# Mutating a minibinder against a YlxR domain-containing protein

The target is a bacterial YlxR domain-containing protein.

Target sequence: MSRKHVPIRFCVGCGKRSPKQELIRIRVDAKGSLVVGEQGEGRGAYLHNDPSCWEAFGARKGLVRSLRRSVERDVRQALVRKLAGTAKQD

Starting binder sequence: GNYYSPYSVPMYEDVNGDIHVHVTDANFDKFKAHIRKADPDGKFKINIEGEGIWDIFVFKKSESVSFDIIAKLARDFAKKNGLKLVIVQ

The predicted pose of the binder on its target:
């Protein structure tokens, strides 16, 4: 019987690997916007629930390899604002 | 960490009972079509994730999803496409 595994994923913000359960899943929706979601069409990528990781991700542009597509800085910054807004409400 | 050939289909079961099947980008659309043929009623709930060279199909635990069922599906795909199923140790 094969060993059961803890899934590990790469954070697109800081570049470190963590258990998937410690990460936020993001994806590109039909409009090309980044949204948080466990379910949805297309590939997902992962990001720590940590403002420093959000800022690092938002400071880049171009290819997001985990999503297999380019995501421009303005689209990334929109996600960062959503995450920061949600964190403040909590 | 574990390195796997791009000519393999690495597969494992996670601690939650979900089954992870890895294919490269070259095999992504073919594997989607293979799943669609094997599950025409859409009983599998699948999240797709990217990491490195791999597109990872995560089959959510359910009455329709077991290690043996998904291993057979993945092995049939691998054979059909000149790939090798590799059970991650």
């Amino acid at each position: 019987m094969s060993r059961k595994h803890v899934p590990i994923r790469f954070c697109v913000g800081c570049g470190k690997r963590s258990p998937k359960q410690e990460l936020i899943r993001i994806r590109v929706d039909a409009k090309g916007s980044l949204v948080v979601g466990e379910q949805g069409e297309g590939r997902g990528a992962y990001l720590h629930n940590d403002p420093s990781c959000w800022e690092a991700f938002g400071a880049r542009k171009g290819l997001v390899r985990s999503l297999r597509r380019s995501v421009e800085r303005d689209v990334r910054q929109a996600l960062v604002r959503k995450l920061a807004g949600t964190a403040k409400q909590d | 960490g574990n390195y796997y050939s791009p000519y393999s289909v690495p597969m494992y079961e996670d601690v939650n009972g979900d089954i992870h099947v890895h294919v490269t980008d070259a095999n992504f659309d073919k594997f989607k079509a293979h799943i669609r043929k094997a599950d025409p009623d859409g009983k599998f709930k699948i999240n797709i994730e990217g990491e490195g060279i791999w597109d990872i199909f995560v089959f959510k635990k359910s009455e329709s999803v077991s290690f043996d069922i998904i291993a057979k599906l993945a092995r049939d795909f691998a054979k059909k496409n000149g790939l090798k199923l590799v059970i991650v140790q």

Every structure here is a computed model, and every binding outcome is a prediction rather than a measurement.

## Design 1

Problem: Asp14, in the binder's first strand, rests against target Pro7. How does Asp14→Arg affect predicted binding?

Solution: The mutant is predicted to bind far worse, so the starting sequence remains the working design. No reliable pose emerges, but a long, positive side chain may be unwelcome beside the target's basic N-terminal segment.

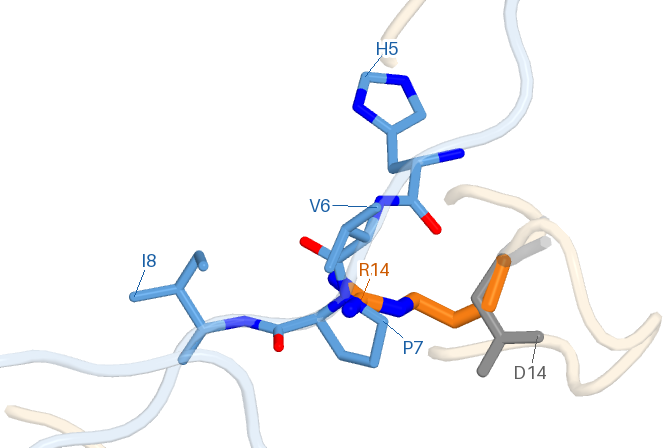
Asp14→Arg, overlaid on the earlier pose near target His5, Val6 and Pro7, with the old side chain gray, the new one orange and target residues blue. Throughout, dashed lines are the polar contacts of just the one model drawn; the text counts only contacts that most of the models share.

## Design 2

Problem: In the binder's third strand, Glu51 touches target Arg9 and forms a salt bridge with target Arg17. What does Glu51→Asp do?

Solution: Predicted affinity hardly changes, and the mutation is not kept. Asp51 retains the salt bridge but leaves Arg9, and binder Gly50 loses its backbone hydrogen bond to target Ser66. A new contact between binder Val88 and target His5 may compensate.

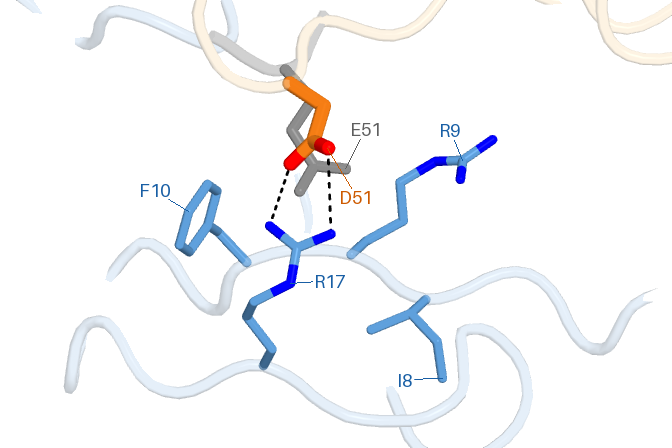
Glu51→Asp beside target Arg9, Phe10 and Arg17.

## Design 3

Problem: Asp25, in the binder's first helix, forms salt bridges with target Arg43 and Arg68, while third-strand Asn47 hydrogen-bonds to the backbone of target Glu38. How does Asp25→Glu/Asn47→Gln fare?

Solution: The pair is predicted to strengthen binding and enters the working design. Glu25 bridges only to Arg68, whereas Gln47 keeps the backbone bond and also reaches the Glu38 side chain. The backbone of binder Gln89 gains a bond to target His5. Glutamine's reach may help, but neither mutation can be credited alone.

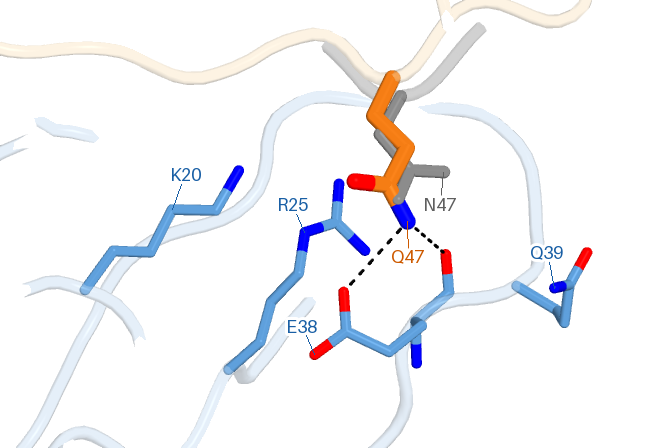
Asn47→Gln with target Lys20, Arg25 and Glu38.

## Design 4

Problem: Asp55, in the binder's fourth strand, lies against target Arg43 and pairs with the charges of that residue and target Arg68. What follows from Asp55→Trp?

Solution: Predicted affinity decreases sharply, so Asp55 stays. The binder cannot be placed with confidence. A bulky, neutral ring is presumably a poor substitute for a carboxylate between arginines.

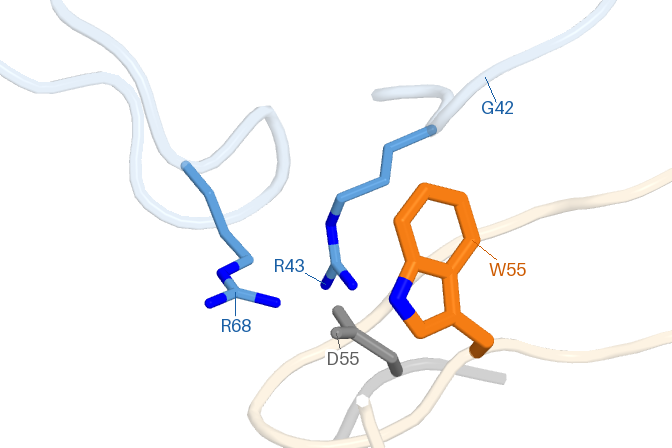
Asp55→Trp near target Gly42, Arg43 and Arg68.

## Design 5

Problem: Binder Gln47 hydrogen-bonds to the side chain and backbone of target Glu38. What is the effect of Gln47→Arg?

Solution: The mutation is predicted to weaken binding and is dropped. Arg47 keeps the backbone bond and forms a salt bridge with Glu38, but sits close to target Arg25. Binder Glu25 also loses its bridge to target Arg68. That loss and the repulsion from Arg25 may outweigh the new attraction.

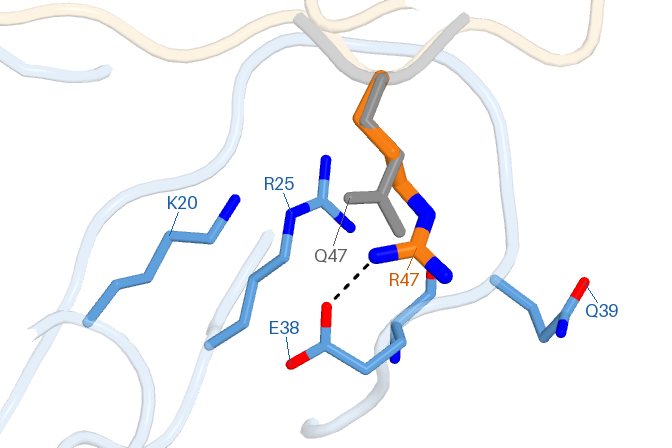
Gln47→Arg among target Lys20, Arg25 and Glu38.

## Design 6

Problem: Tyr12, in the binder's first strand, leans on target His5. How does Tyr12→Glu compare with the working design?

Solution: It is predicted to bind worse, and Tyr12 is retained. Glu12 only grazes His5, suggesting that the ring supplies useful packing. New contacts elsewhere, with target Arg9 and Arg25, apparently do not make up for it.

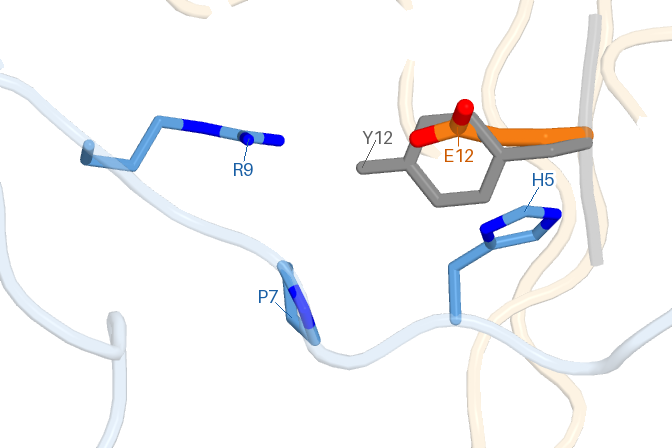
Tyr12→Glu alongside target His5, Pro7 and Arg9.

## Design 7

Problem: Binder Glu51 now contacts target Arg9 and Phe10, hydrogen-bonds to the Phe10 backbone and forms a salt bridge with target Arg17. What happens with Glu51→Gln?

Solution: Predicted affinity increases, and Gln51 joins the working design. The amide preserves the packing and the hydrogen bond while giving up the salt bridge. These contacts do not explain the gain, though a neutral group may cost less to withdraw from water.

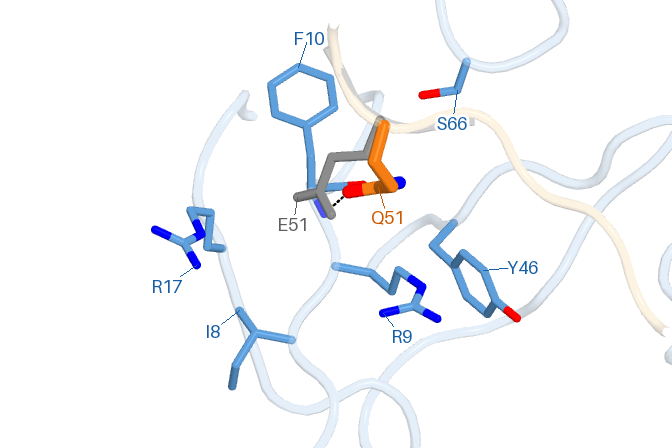
Glu51→Gln with target Arg9, Phe10 and Arg17.

## Design 8

Problem: Binder Asp55 makes salt bridges to target Arg43 and Arg68. What does the similarly shaped side chain of Asp55→Asn do?

Solution: It is predicted to diminish binding greatly and is discarded. Asn55 offers only a hydrogen bond to Arg43, although binder Glu25 picks up a salt bridge to that arginine. Because size is nearly unchanged, the missing negative charge is the likely cause.

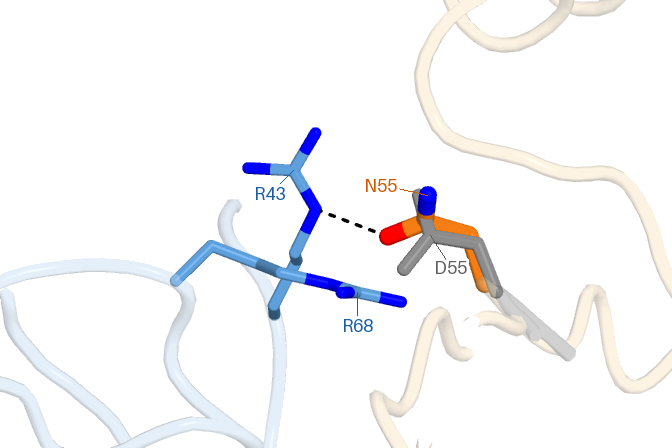
Asp55→Asn beside target Arg43 and Arg68.

## Design 9

Problem: Glu49, in the binder's third strand, forms salt bridges with target Arg9 and Lys20, and both touches and hydrogen-bonds to target Tyr46. How does Glu49→Asp fare?

Solution: This design is predicted to bind far better and becomes the working design. Asp49 keeps the Tyr46 contacts and the Arg9 bridge, settles against Arg9, and exchanges Lys20 for target Arg25. Binder Gly50 switches its backbone pairing from target Ser66 to Gly44, while binder Tyr12 and Val15 gain contact with target Pro7 and Val6, respectively. The shorter acid may let the strand sit more snugly.

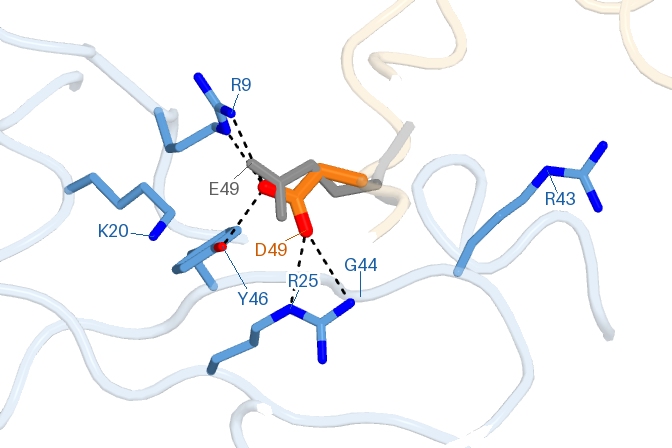
Glu49→Asp among target Arg9, Lys20, Arg25, Gly44 and Tyr46.

## Design 10

Problem: Binder Asp49 links target Arg9, Arg25 and Tyr46. What results from Asp49→Tyr?

Solution: Predicted affinity decreases steeply, so Asp49 remains. Tyr49 lies against target Arg9, Tyr46 and Ser66 and bonds to the backbone of target Phe10, but the salt bridges disappear. So do the hydrogen bonds from binder His20 to Arg9 and from the binder's Ile48 backbone to Arg25. Packing seems unable to replace a compact acid in this basic patch.

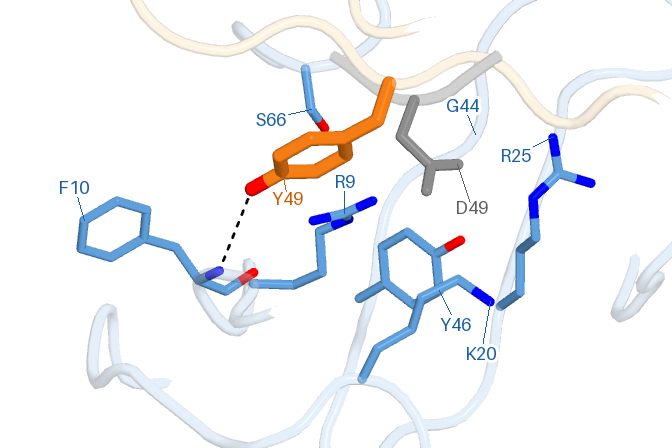
Asp49→Tyr with target Arg9, Phe10, Arg25, Tyr46 and Ser66.

## Design 11

Problem: Lys45 sits in a binder loop with no lasting target contact. What does Lys45→Asn do?

Solution: Predicted binding is essentially unchanged, and the working design keeps Lys45. Asn45 finds no consistent partner either, which probably explains the indifference.

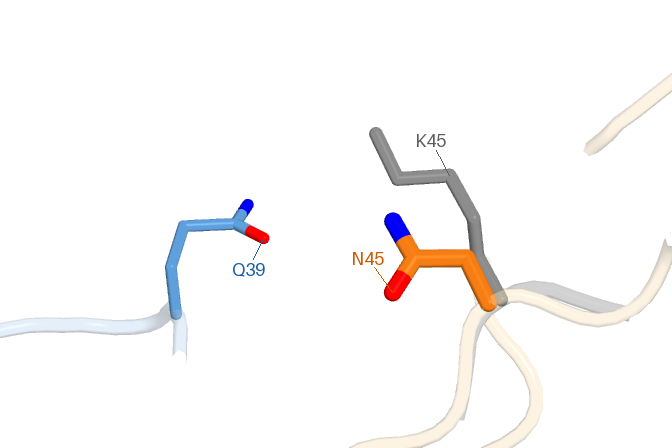
Lys45→Asn shown with target Gln39.

## Design 12

Problem: Binder Asp55 still pairs with target Arg43 and Arg68. How does Asp55→Thr compare?

Solution: Threonine is predicted to weaken binding severely and is not adopted. It scarcely reaches either arginine, though binder Glu25 gains a bridge to Arg43 and binder Ile56 meets target Arg9. As with tryptophan and asparagine, losing the carboxylate is the simplest explanation.

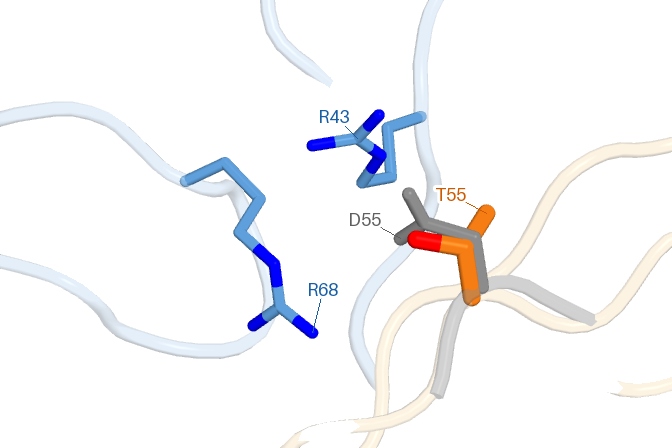
Asp55→Thr near target Arg43 and Arg68.

## Design 13

Problem: In the binder's third strand, the Gly50 backbone hydrogen-bonds to target Gly44 and Ser66, while Gln51 engages target Arg9 and Phe10. What is the effect of Gly50→Asn/Gln51→Ser?

Solution: The double mutant is predicted to bind much worse and is set aside. Its pose is too uncertain to assign contacts. Asparagine may crowd the backbone pairing, or serine may be too short to replace glutamine; the effects cannot be separated.

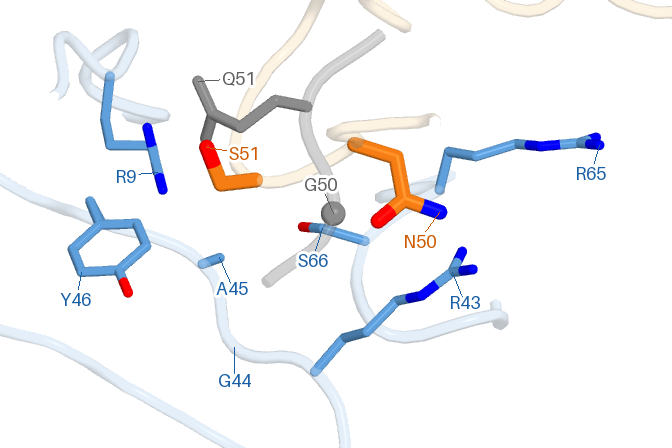
Gly50→Asn/Gln51→Ser beside target Arg9, Gly44, Tyr46 and Ser66.

## Design 14

Problem: Ile48, in the binder's third strand, hydrogen-bonds through its backbone to target Arg25 and Gly44. What happens with Ile48→Asp?

Solution: The mutation is predicted to diminish binding, so Ile48 stays. Asp48 keeps those bonds and even adds a salt bridge to target Arg43, so its own contacts do not explain the result. Farther away, binder Tyr12 and Val15 lose contact with target Pro7 and Val6, perhaps reflecting a shift in fit.

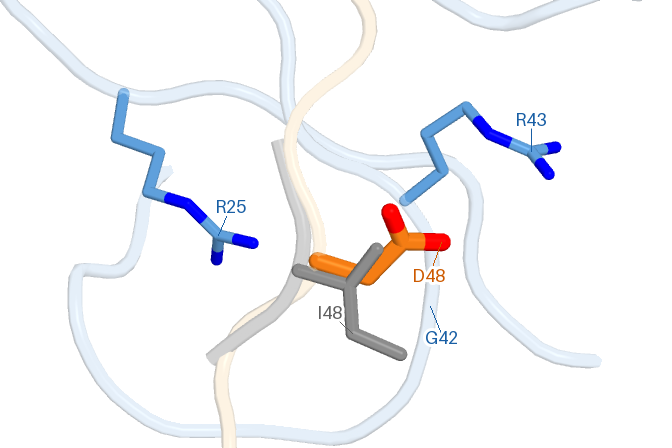
Ile48→Asp with target Arg25, Gly42 and Arg43.

## Design 15

Problem: Binder Asp14 rests on target Pro7, and fourth-strand Ile56 just brushes target Arg9. How does Asp14→Leu/Ile56→Val fare?

Solution: Predicted affinity decreases greatly, and neither mutation is kept. Leu14 touches target His5 as well as Pro7, while Val56 remains marginal. The binder loses the Tyr12 contact with Pro7, the Val15 contact with target Val6 and the Gln47 bond to the backbone of target Glu38. A need for the acid at position 14 would also fit Design 1, but Val56 may contribute.

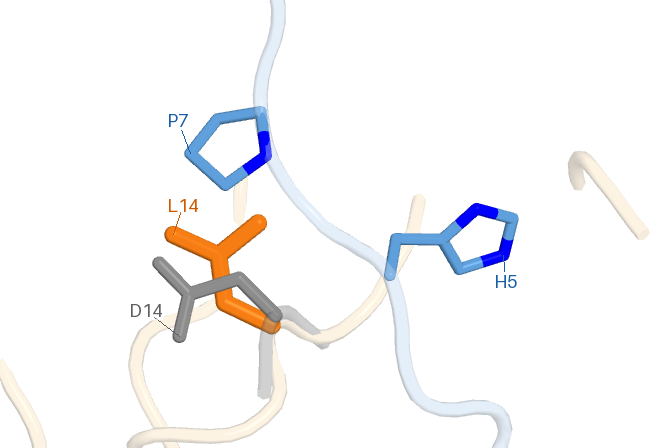
Asp14→Leu beside target His5 and Pro7.

## Design 16

Problem: Binder Gln47 now hydrogen-bonds to target Lys20 and Glu38 and lies against target Arg25. What does Gln47→Glu do?

Solution: It is predicted to bind about equally well, and Gln47 is retained. Glu47 loses the hydrogen bonds and touches the like-charged Glu38. The contacts leave this tolerance unexplained, although nearby positive charges may offset the repulsion.

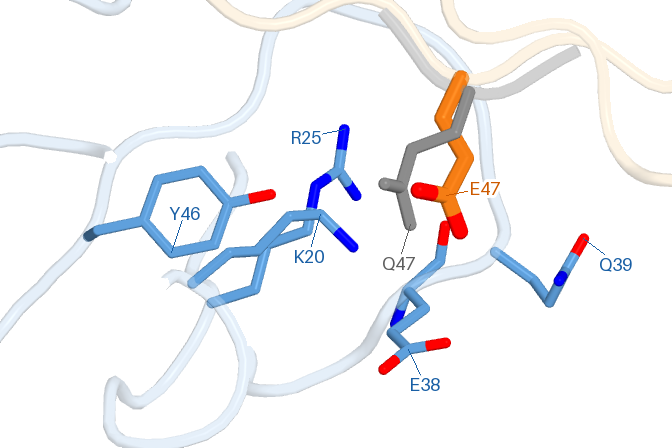
Gln47→Glu among target Lys20, Arg25 and Glu38.

## Design 17

Problem: Ile53, in a binder loop, makes only glancing contact with target Arg65 and Arg68. What follows from Ile53→Pro?

Solution: Predicted affinity stays roughly level, and the working design is unchanged. Pro53 is just as peripheral, and the loop seems to accommodate its rigid ring.

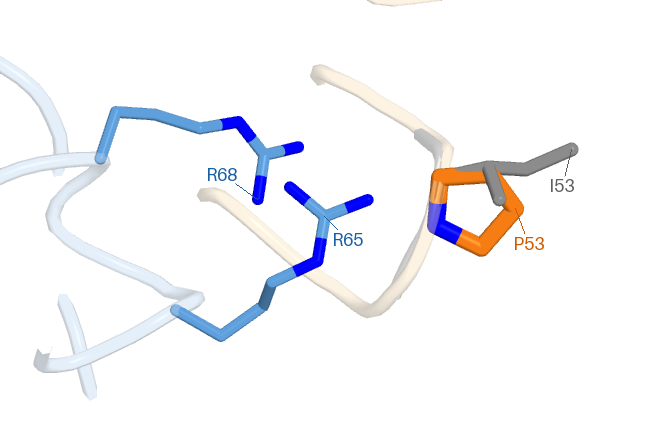
Ile53→Pro near target Arg65 and Arg68.

## Design 18

Problem: His20, in the binder's second strand, touches target Pro7 and hydrogen-bonds to target Arg9. Binder Gln47 bonds to target Lys20 and Glu38. How does His20→Phe/Gln47→Leu compare?

Solution: Together they are predicted to weaken binding and are dropped. Phe20 contacts Pro7 and Lys20, and Leu47 contacts Glu38, but neither side chain can hydrogen-bond. That loss may outweigh gains such as a salt bridge from binder Lys60 to Glu38, though each mutation's share is unknown.

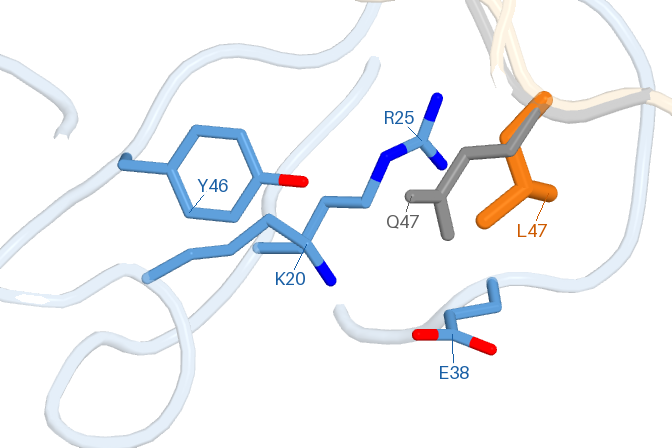
Gln47→Leu with target Lys20, Arg25, Glu38 and Tyr46.

## Design 19

Problem: Binder Gln51 sits against target Arg9 and Phe10 and hydrogen-bonds to the Phe10 backbone. What is the effect of Gln51→Trp?

Solution: Predicted affinity decreases, so Gln51 stays. Trp51 spreads across target Ile8, Arg9, Phe10 and Arg17 but lacks the backbone bond. The broader contact may not repay the cost of fitting a bulky ring into this largely polar site.

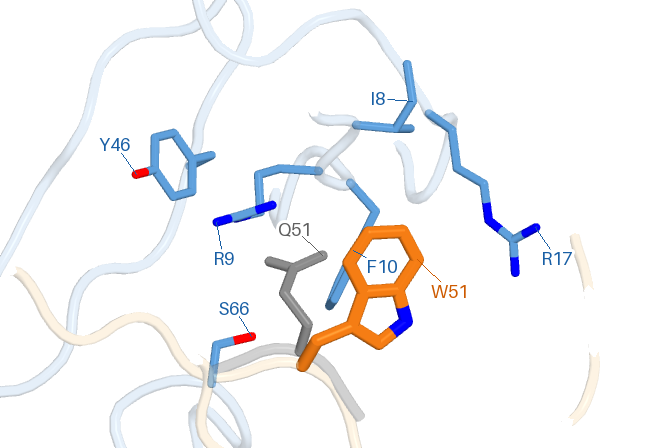
Gln51→Trp alongside target Ile8, Arg9, Phe10 and Arg17.

## What the predictions favor

The best overall is Design 9, which carries Asp25→Glu/Asn47→Gln/Glu49→Asp/Glu51→Gln and is predicted to bind far better than the start, with a confidently modeled interface.

Final binder sequence: GNYYSPYSVPMYEDVNGDIHVHVTEANFDKFKAHIRKADPDGKFKIQIDGQGIWDIFVFKKSESVSFDIIAKLARDFAKKNGLKLVIVQ

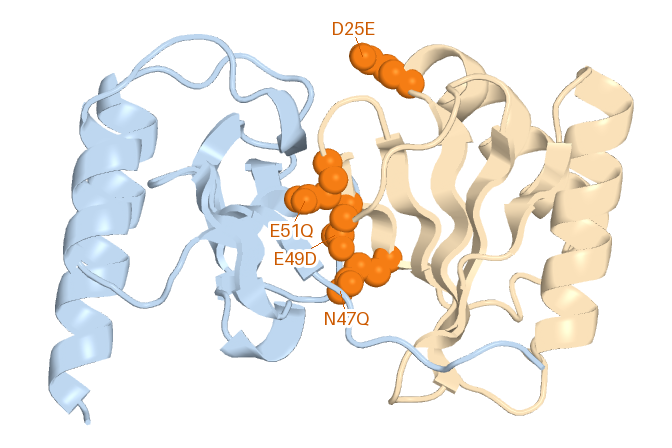
The final complex, with the target pale blue, the binder pale orange and side chains that differ from the start as orange spheres.

The predictions favor short acids placed precisely among the target's arginines: binder Asp49 at target Arg9, Arg25 and Tyr46, and binder Asp55 at target Arg43 and Arg68. Every neutral replacement tried at these positions carries a large predicted cost. More salt bridges are not automatically better, however. Neutral glutamine is preferred at binder position 51, and neither Arg47 nor Asp48 improves the binder despite forming a new bridge.

The models also favor keeping binder Ile48 and Gly50, whose backbones pair with target Gly44. Binder residues 12 to 15 run along target Lys4 to Pro7, with an aromatic ring preferred at 12 and probably a small acid at 14. Binder Glu25 and Gln47 are favored as a pair, although position 47 also tolerates glutamate.

The changes to avoid in the binder, by these predictions, are bulky rings at 49, 51 or 55, arginine at 14 or 47, and nonpolar replacements of His20 and Gln47 together. Loop positions 45 and 53 accept the mutations tried, with no predicted benefit.